# Designing a nanobody against an MmcQ-like protein

The target is a bacterial MmcQ-like protein: MTKRQLINYCLEHYDCILDYPFDEVTAVMKLTANQKMFALIAERNESVYINLKCNPDEALILRDQFGCITEGYHMNKKHWNTVIQDGDVPFELVQTMMDNSYDLVKPKMKK

The starting nanobody, numbered sequentially rather than by an antibody scheme, is: QVQLQESGGGLVQAGGSLRLSCAASGNIDISNINGWYRQAPGKEREFVAAIFGGGSTNYADSVKGRFTISRDNAKNTVYLQMNSLKPEDTAVYYCASDLLDYWGQGTQVTVSS

A model of the two together, with the target as the first chain:
Amino acid sequence: MTKRQLINYCLEHYDCILDYPFDEVTAVMKLTANQKMFALIAERNESVYINLKCNPDEALILRDQFGCITEGYHMNKKHWNTVIQDGDVPFELVQTMMDNSYDLVKPKMKK
Amino acid sequence: QVQLQESGGGLVQAGGSLRLSCAASGNIDISNINGWYRQAPGKEREFVAAIFGGGSTNYADSVKGRFTISRDNAKNTVYLQMNSLKPEDTAVYYCASDLLDYWGQGTQVTVSS
């Protein structure tokens, strides 16, 4: 998927806004509810990548299973994975990782 | 509770230098993206500089070549070296750490002509 396609997907499926808090090219998807980042979308070496929050143990497992998933580029490497948007990355994997990142970042309701 | 503490602000003459420090409490991860922002009276807060997890940096055009952001992971501290200061750099400077989740209270920088 392209950078614009990933941005549009996030805007359509999550309650979030698009921001550029660090430069003019690094897109950040922030939850409307708490203004916290759950996705960072940018380009490196002619490739699109998306950074997504993940539990540290699950992050290590994903990196071991998929070559397109690496430790977080520009981010905390323990809690963030980078998914490189090459032609071979399964969209369902990216979608699951986006859902998980959003859930990890959204505010937790008390009873 | 304050988890980021800015220091190093003050009054300086045009052409002078200041070094701002932002000391983070141990639960704040300064290995993520950190930034400096500033707000002059009657204006909106604006981006100054960012340092990314891999050490690369970005600067607002108005400060390029004059300001340098850095970090020291051992001291859990982020820095902004400000050189060749101009009156238009006068503002309250805020540090933000850990993907901008945490913000300091700000430190005043005043540049006299």

All structures and binding outcomes here are computed predictions, not laboratory measurements.

## The three binding loops

How does predicted binding respond to L99A and L100I in the nanobody's CDR3? The starting design has no reliable pose, so neither leucine has known partners.

Predicted binding is impaired. The variant is just as uncertainly placed, leaving no contacts to explain the result. The starting design remains the parent sequence.

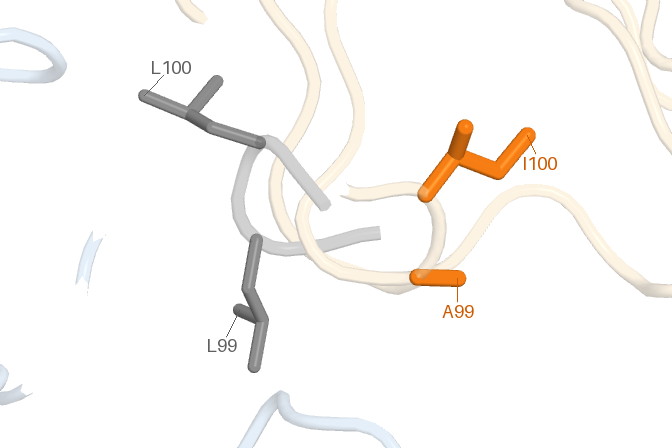
L99A and L100I, with the old binder laid onto the new pose, old side chains gray and new ones orange; target residues, blue in these close-ups, are too distant to appear. Throughout, dashed lines are the polar contacts of just the one model drawn; the text follows the consensus of the predictions, so the two can differ.

Could N32R in CDR1, with F52L and N58S in CDR2, cost the binder some grip? None of the original residues can be assigned a contact.

Yes, the modelled grip loosens. Adding a charge and shortening two side chains yields no dependable pose, so the cause is unclear.

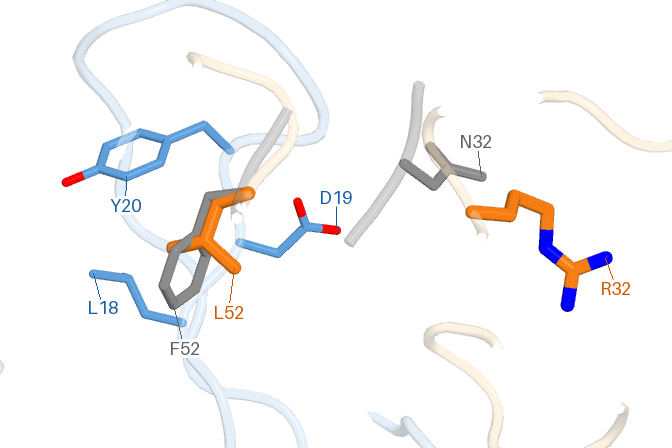
F52L and N32R near target L18, D19 and Y20, with the old binder laid onto the new pose.

Do D29G in CDR1 and L100Y in CDR3 raise binding? Where the aspartate and leucine meet the target is unknown.

They don't; they lower predicted binding. Removing an acid and adding an aromatic ring leaves the placement unresolved, and the parent sequence stays.

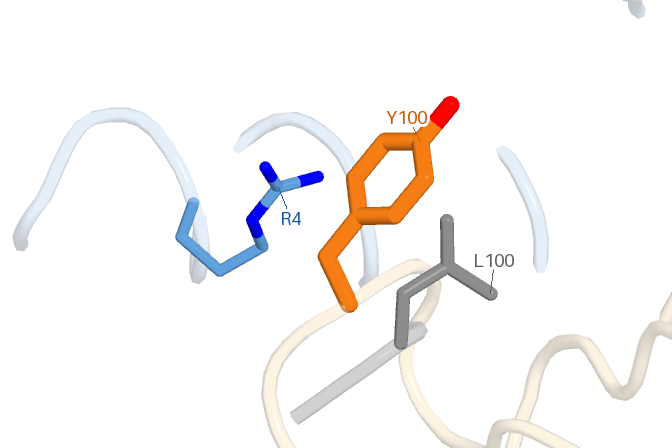
L100Y near target R4, with the old binder laid onto the new pose.

What is the binding outcome of G54R and N58M? Both positions lie in CDR2 and have no established partners.

Binding is predicted to weaken. The longer side chains bring no trustworthy pose from which to infer a reason.

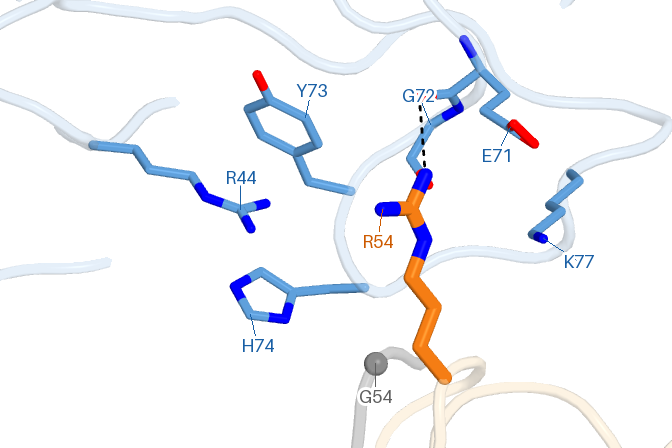
G54R with target R44, E71, Y73, H74 and K77.

Could D29Y in CDR1, combined with L99A and L100I in CDR3, loosen the binder's hold? The residues being replaced still have no defined contacts.

No, the predicted hold tightens, and this variant becomes the parent sequence. A credible pose appears, with binder A99 against target F22, M37 and M75, and binder I100 against target P21, F22, K30 and M37. Small and branched nonpolar side chains plausibly suit this largely hydrophobic patch. Yet the same pair fares worse without D29Y, so that mutation makes the difference here. Binder Y29 has no persistent contact, so the interface does not show why.

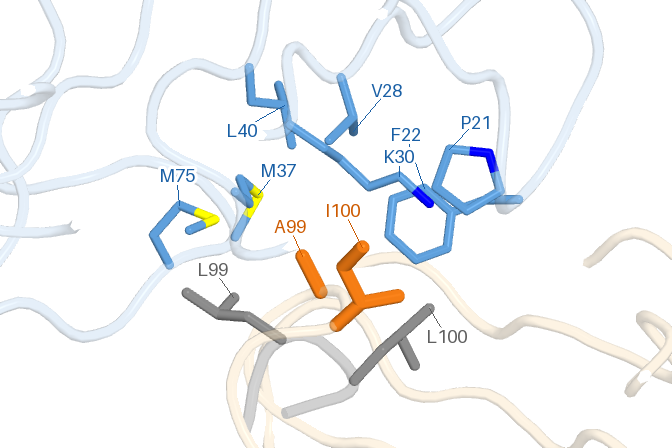
L99A and L100I with target P21, F22, K30, M37 and M75.

## Around target H74 and M75

Do I33L in CDR1 and G54D in CDR2 raise binding? Binder I33 rests on target F22 and H74 and shares a backbone-to-backbone hydrogen bond with H74, which binder G54 only grazes.

They do, in the prediction, and both are carried forward. Binder L33 keeps the isoleucine's contacts, while D54 finds no steady partner. Elsewhere, binder D98 now lies against target M75 and hydrogen-bonds to the backbone of target N76. A subtle reseating of the loops may account for the gain, but neither mutation can be credited alone.

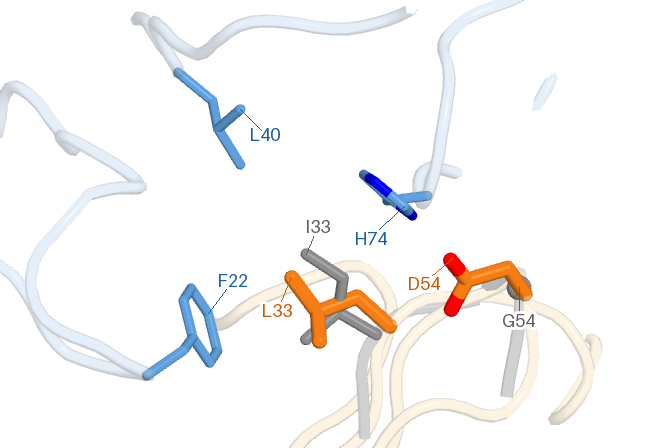
I33L and G54D with target F22, L40 and H74.

How would you characterise the outcome of L33Y, A50L and D101E, one in each CDR? Binder L33 touches target F22 and H74, A50 touches target F22, and D101 packs against and hydrogen-bonds to target W80.

Predicted binding is severely impaired, and the pose becomes unreliable. All three side chains grow, two of them beside target F22, so crowding is a reasonable guess. The parent sequence is unchanged.

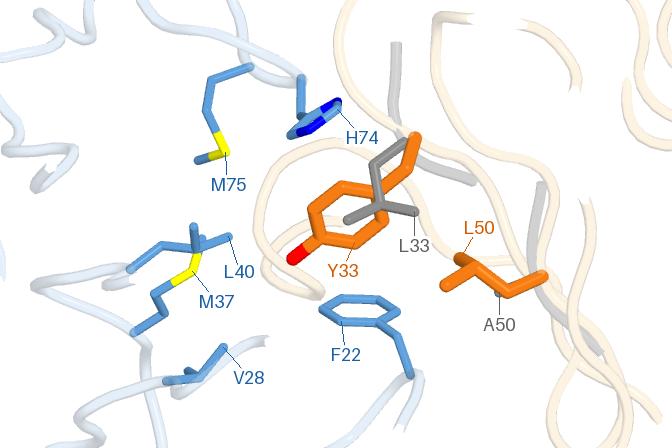
L33Y and A50L laid onto the earlier pose, with target F22, M37, L40 and H74.

Could N32G in CDR1 and D101K in CDR3 cost the binder some grip? Binder N32 packs against target H74 and M75 and hydrogen-bonds to target K77 and the M75 backbone. Binder D101 engages target W80.

No, the modelled grip tightens greatly, and this variant is the new parent sequence. Binder G32 merely brushes target H74, and binder K101 sits near the like-charged target K53. Binder D98 also loses its packing and hydrogen bond at target M75 and N76. However, binder Y29 now settles against those two residues, and binder N58 against target D23. Removing the asparagine side chain may let CDR1 fit more closely, although the two mutations are not separated. Giving up hydrogen bonds need not make a design worse.

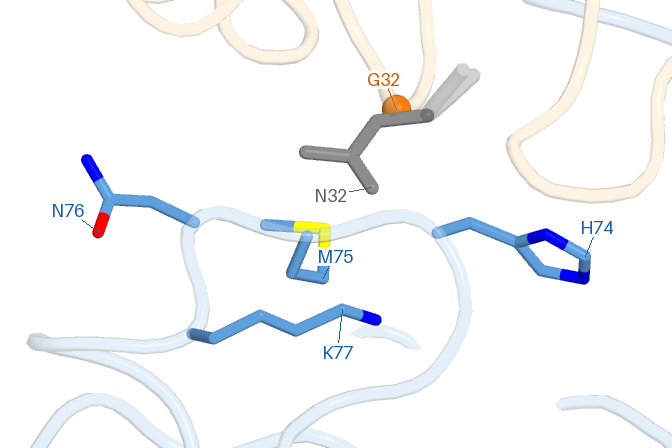
N32G with target H74, M75, N76 and K77.

## The surface around target F22

Do L33D in CDR1 and F52H in CDR2 raise binding? Binder L33 and F52 both contact target F22 and H74, and F52 also reaches target D23.

They don't; predicted binding falls sharply and no firm pose remains. Both replacements are more polar. Burying them against target F22, especially the charged aspartate, probably costs favorable interactions with water without adequate compensation.

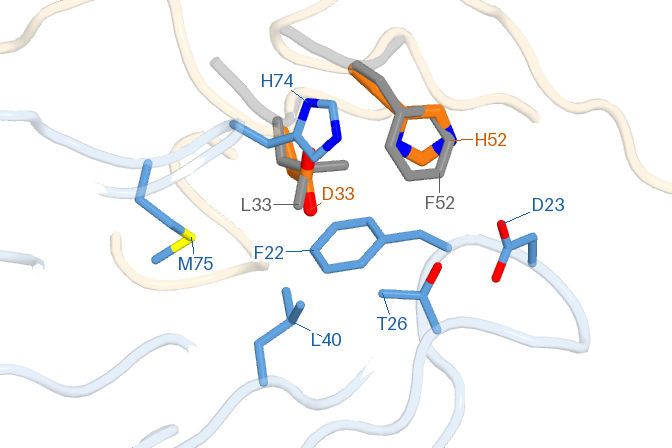
F52H and L33D laid onto the earlier pose, with target F22, D23 and H74.

What happens with G53A in CDR2 and A99M and I100K in CDR3? The backbone of binder G53 hydrogen-bonds to target H74. Binder A99 and I100 share target F22 and M37, with A99 also meeting M75, and I100 meeting P21 and K30.

Predicted binding is much poorer, with no secure placement. Methionine may overfill the alanine's space, while lysine brings a positive charge to a nonpolar patch beside target K30. The added methyl group at binder position 53 could also contribute.

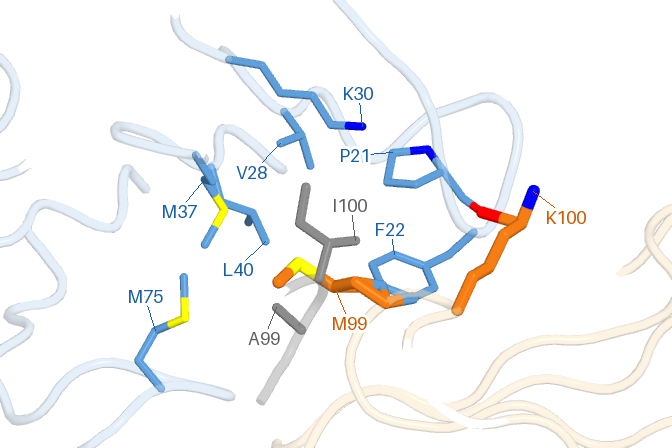
A99M and I100K with target P21, F22, K30, M37 and M75.

Could L33N, F52W and I100L weaken the binder's hold? The three original residues, one from each CDR, all press on target F22.

Yes, the predicted hold weakens drastically and the pose is lost. Asparagine is polar, tryptophan is bulkier than phenylalanine, and leucine branches differently from isoleucine. Any of these could spoil a close fit, so the result does not prove that the mild I100L mutation is harmful by itself.

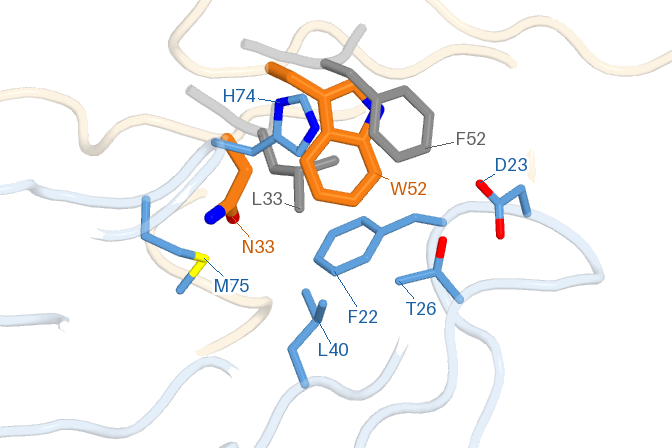
F52W and L33N with target F22, D23, L40 and H74.

Do F52I and G53V strengthen binding? These CDR2 neighbors both engage target H74, F52 through packing and G53 through its backbone, and F52 also covers target F22 and D23.

They don't; computed binding drops steeply, leaving no convincing pose. Both new residues are hydrophobic, which suggests that shape matters too. Isoleucine lacks the flat ring, and valine restricts a backbone that may need glycine's freedom.

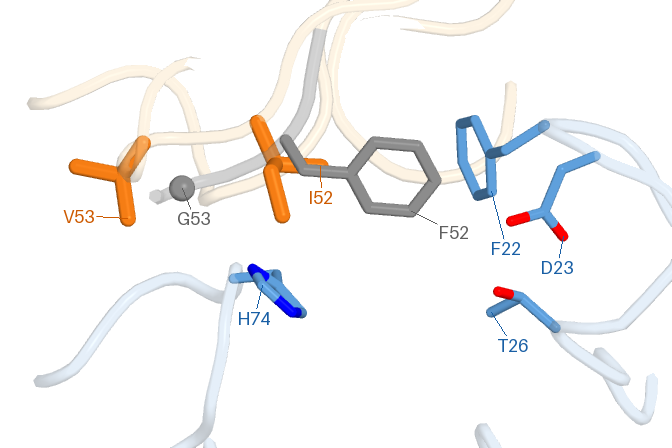
F52I and G53V laid onto the earlier pose, with target F22, D23, T26 and H74.

How does the design fare with D98T and I100E in CDR3? Binder D98 only skims target N76, whereas I100 lies against target P21, F22, K30 and M37.

Predicted binding is greatly impaired and the placement is uncertain. Glutamate might in principle pair with target K30, but lysine and glutamate have now both appeared at position 100 in much poorer variants. Nonpolar packing likely matters more there than charge, though D98T may share the blame.

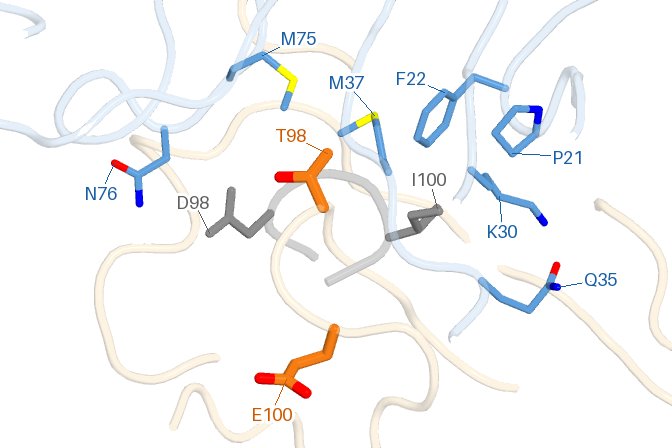
I100E and D98T laid onto the earlier pose, with target F22, K30, M37 and N76.

Could F52L and G53S cost the binder some grip? In CDR2, F52 spans target F22, D23 and H74, and G53 supplies a backbone hydrogen bond to H74.

Yes, the modelled grip loosens considerably, and no dependable pose survives. Leucine may cover the ring's footprint poorly. Serine is small, but like alanine and valine it adds a side chain where the loop may tolerate none.

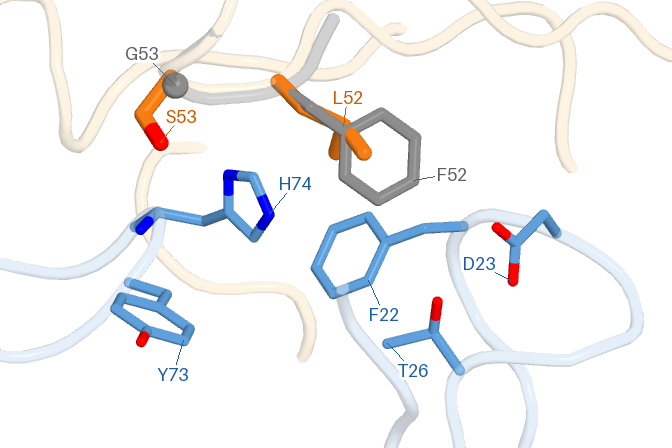
F52L and G53S laid onto the earlier pose, with target F22, D23, Y73 and H74.

## Across both target loops

Do G32N, F52Y and I100G, one in each CDR, raise binding? Binder G32 lightly contacts target H74, F52 bridges target F22 and H74, and I100 occupies the patch by target P21 and M37.

They don't; predicted binding is far lower, without a clear pose. Glycine strips away the side chain that packs at position 100, and tyrosine adds a hydroxyl that may not fit. Asparagine at position 32 allows a pose in earlier designs, so it seems unlikely to be the whole explanation.

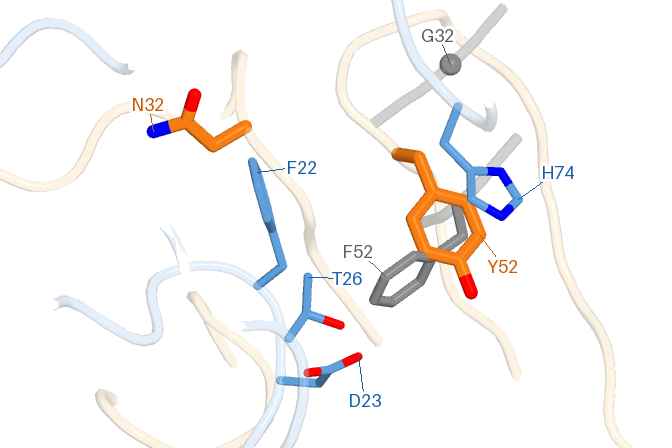
F52Y and G32N with target F22, D23, T26 and H74.

What is the outcome of Y29D and G32N in CDR1 with F52L in CDR2? Binder Y29 lies on target M75 and N76 and hydrogen-bonds to the M75 backbone. Binder G32 and F52 both border target H74.

Expected binding is much weaker, and the binder cannot be placed with confidence. Two mutations restore starting residues, and the variant gives up two aromatic rings. Losing their packing on both target loops is a likely cause.

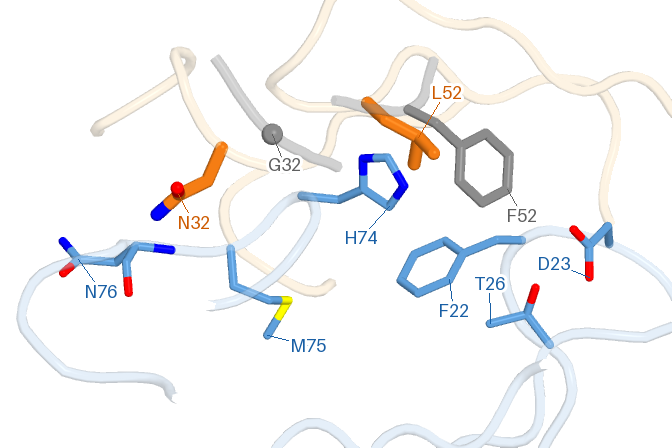
F52L and G32N with target F22, D23, H74, M75 and N76.

Could L33T, G53R and I100A, again spread over the CDRs, loosen the grip? Binder L33 and I100 pack against target F22, and the backbones of L33 and G53 hydrogen-bond to target H74.

Yes, the predicted grip is far looser and the pose unsettled. Threonine and alanine probably leave hydrophobic surface uncovered, while arginine introduces bulk and charge where there was no side chain.

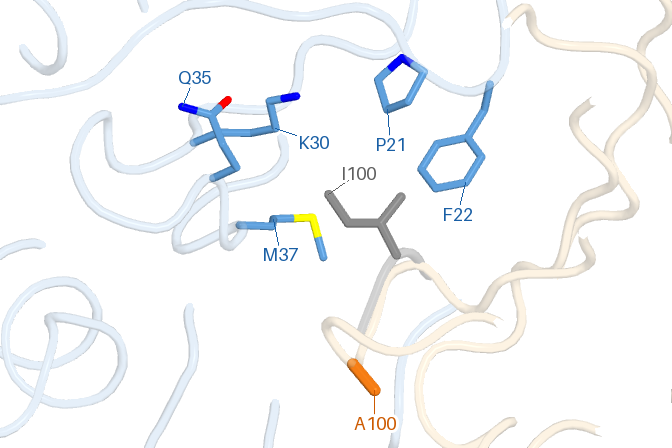
I100A laid onto the earlier pose, with target P21, F22, K30 and M37.

Do the CDR1 mutations Y29M, G32N and L33F improve binding? Binder Y29 engages target M75 and N76, G32 grazes target H74, and L33 sits against target F22 and H74.

They don't; modelled binding declines heavily, with no reliable pose. Methionine cannot reproduce tyrosine's ring or hydroxyl. Phenylalanine at position 33, like tyrosine before it, may be too large for a space that accepts leucine or isoleucine.

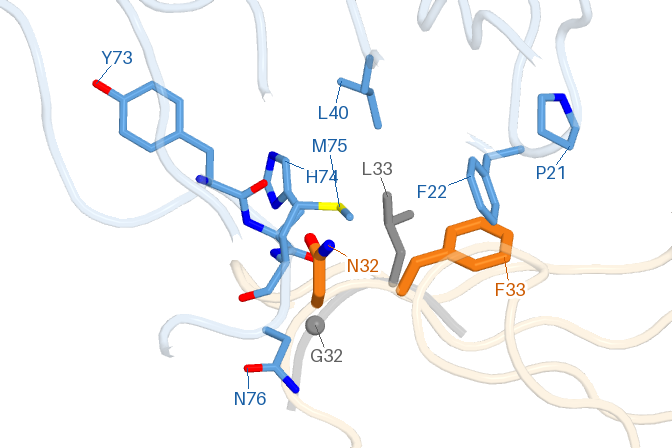
L33F and G32N laid onto the earlier pose, with target F22, L40, H74 and M75.

How does binding respond to N58R in CDR2 and I100T in CDR3? Binder N58 hydrogen-bonds to the backbone of target F22 and rests on target D23. Binder I100 contacts target P21, F22, K30 and M37.

Predicted binding is badly impaired, and the pose is again doubtful. Arginine could be drawn to target D23 but may be too long to preserve the backbone hydrogen bond. Threonine keeps isoleucine's branching while offering less nonpolar surface.

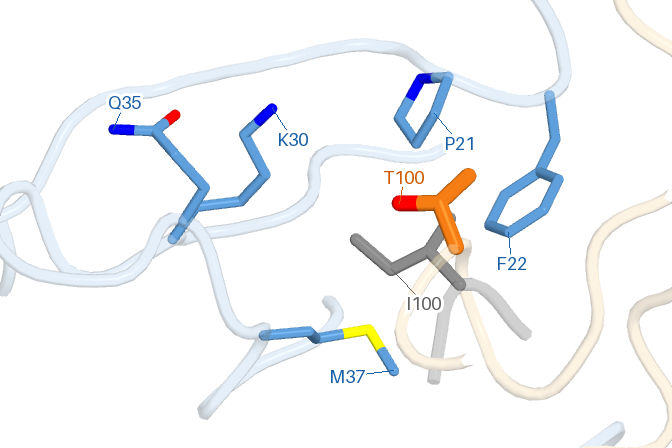
I100T laid onto the earlier pose, with target P21, F22, K30, Q35 and M37.

## What this target wants

The best design carries D29Y, N32G, I33L, G54D, L99A, L100I and D101K. It has a confidently modelled interface and is predicted to bind far better than the starting nanobody.

Its sequence is: QVQLQESGGGLVQAGGSLRLSCAASGNIYISGLNGWYRQAPGKEREFVAAIFGDGSTNYADSVKGRFTISRDNAKNTVYLQMNSLKPEDTAVYYCASDAIKYWGQGTQVTVSS

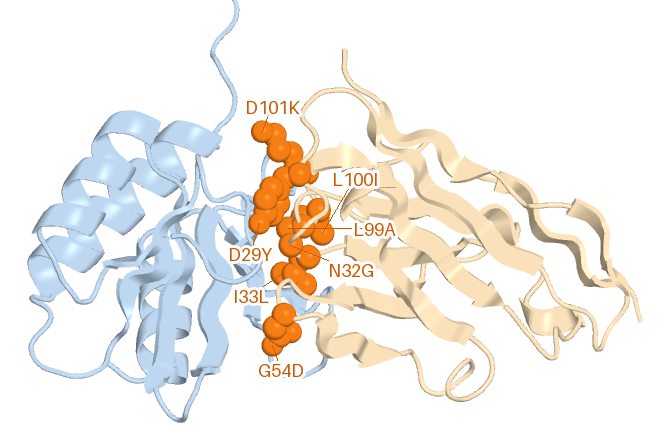
The final complex, with the target pale blue, the binder pale orange, and side chains that differ from the start as orange spheres.

The predictions favor a close-fitting hydrophobic enclosure for target F22, built from binder L33, F47, A50, F52, A99 and I100. They favor a medium aliphatic side chain at position 33, phenylalanine at 52, small residues at 50 and 99, and isoleucine at 100. Along the edge, binder Y37 and N58 hydrogen-bond to the backbones of target P21 and F22, respectively.

At the target loop containing H74, M75 and N76, the predictions favor tyrosine at binder position 29 and glycine at 32 and 53, with the backbones of L33 and G53 bonding to H74. Binder D54 also rests against target H74 in this design, though its own contribution is unclear. Binder K101 is tolerated near target K53, without evidence that it helps.

The predictions argue against polar or aromatic residues at binder position 33, replacing F52 or G53, enlarging A50 or A99, and putting a charged or smaller residue at 100. Because every variant combines mutations, these preferences are inferred from recurring patterns rather than established one residue at a time.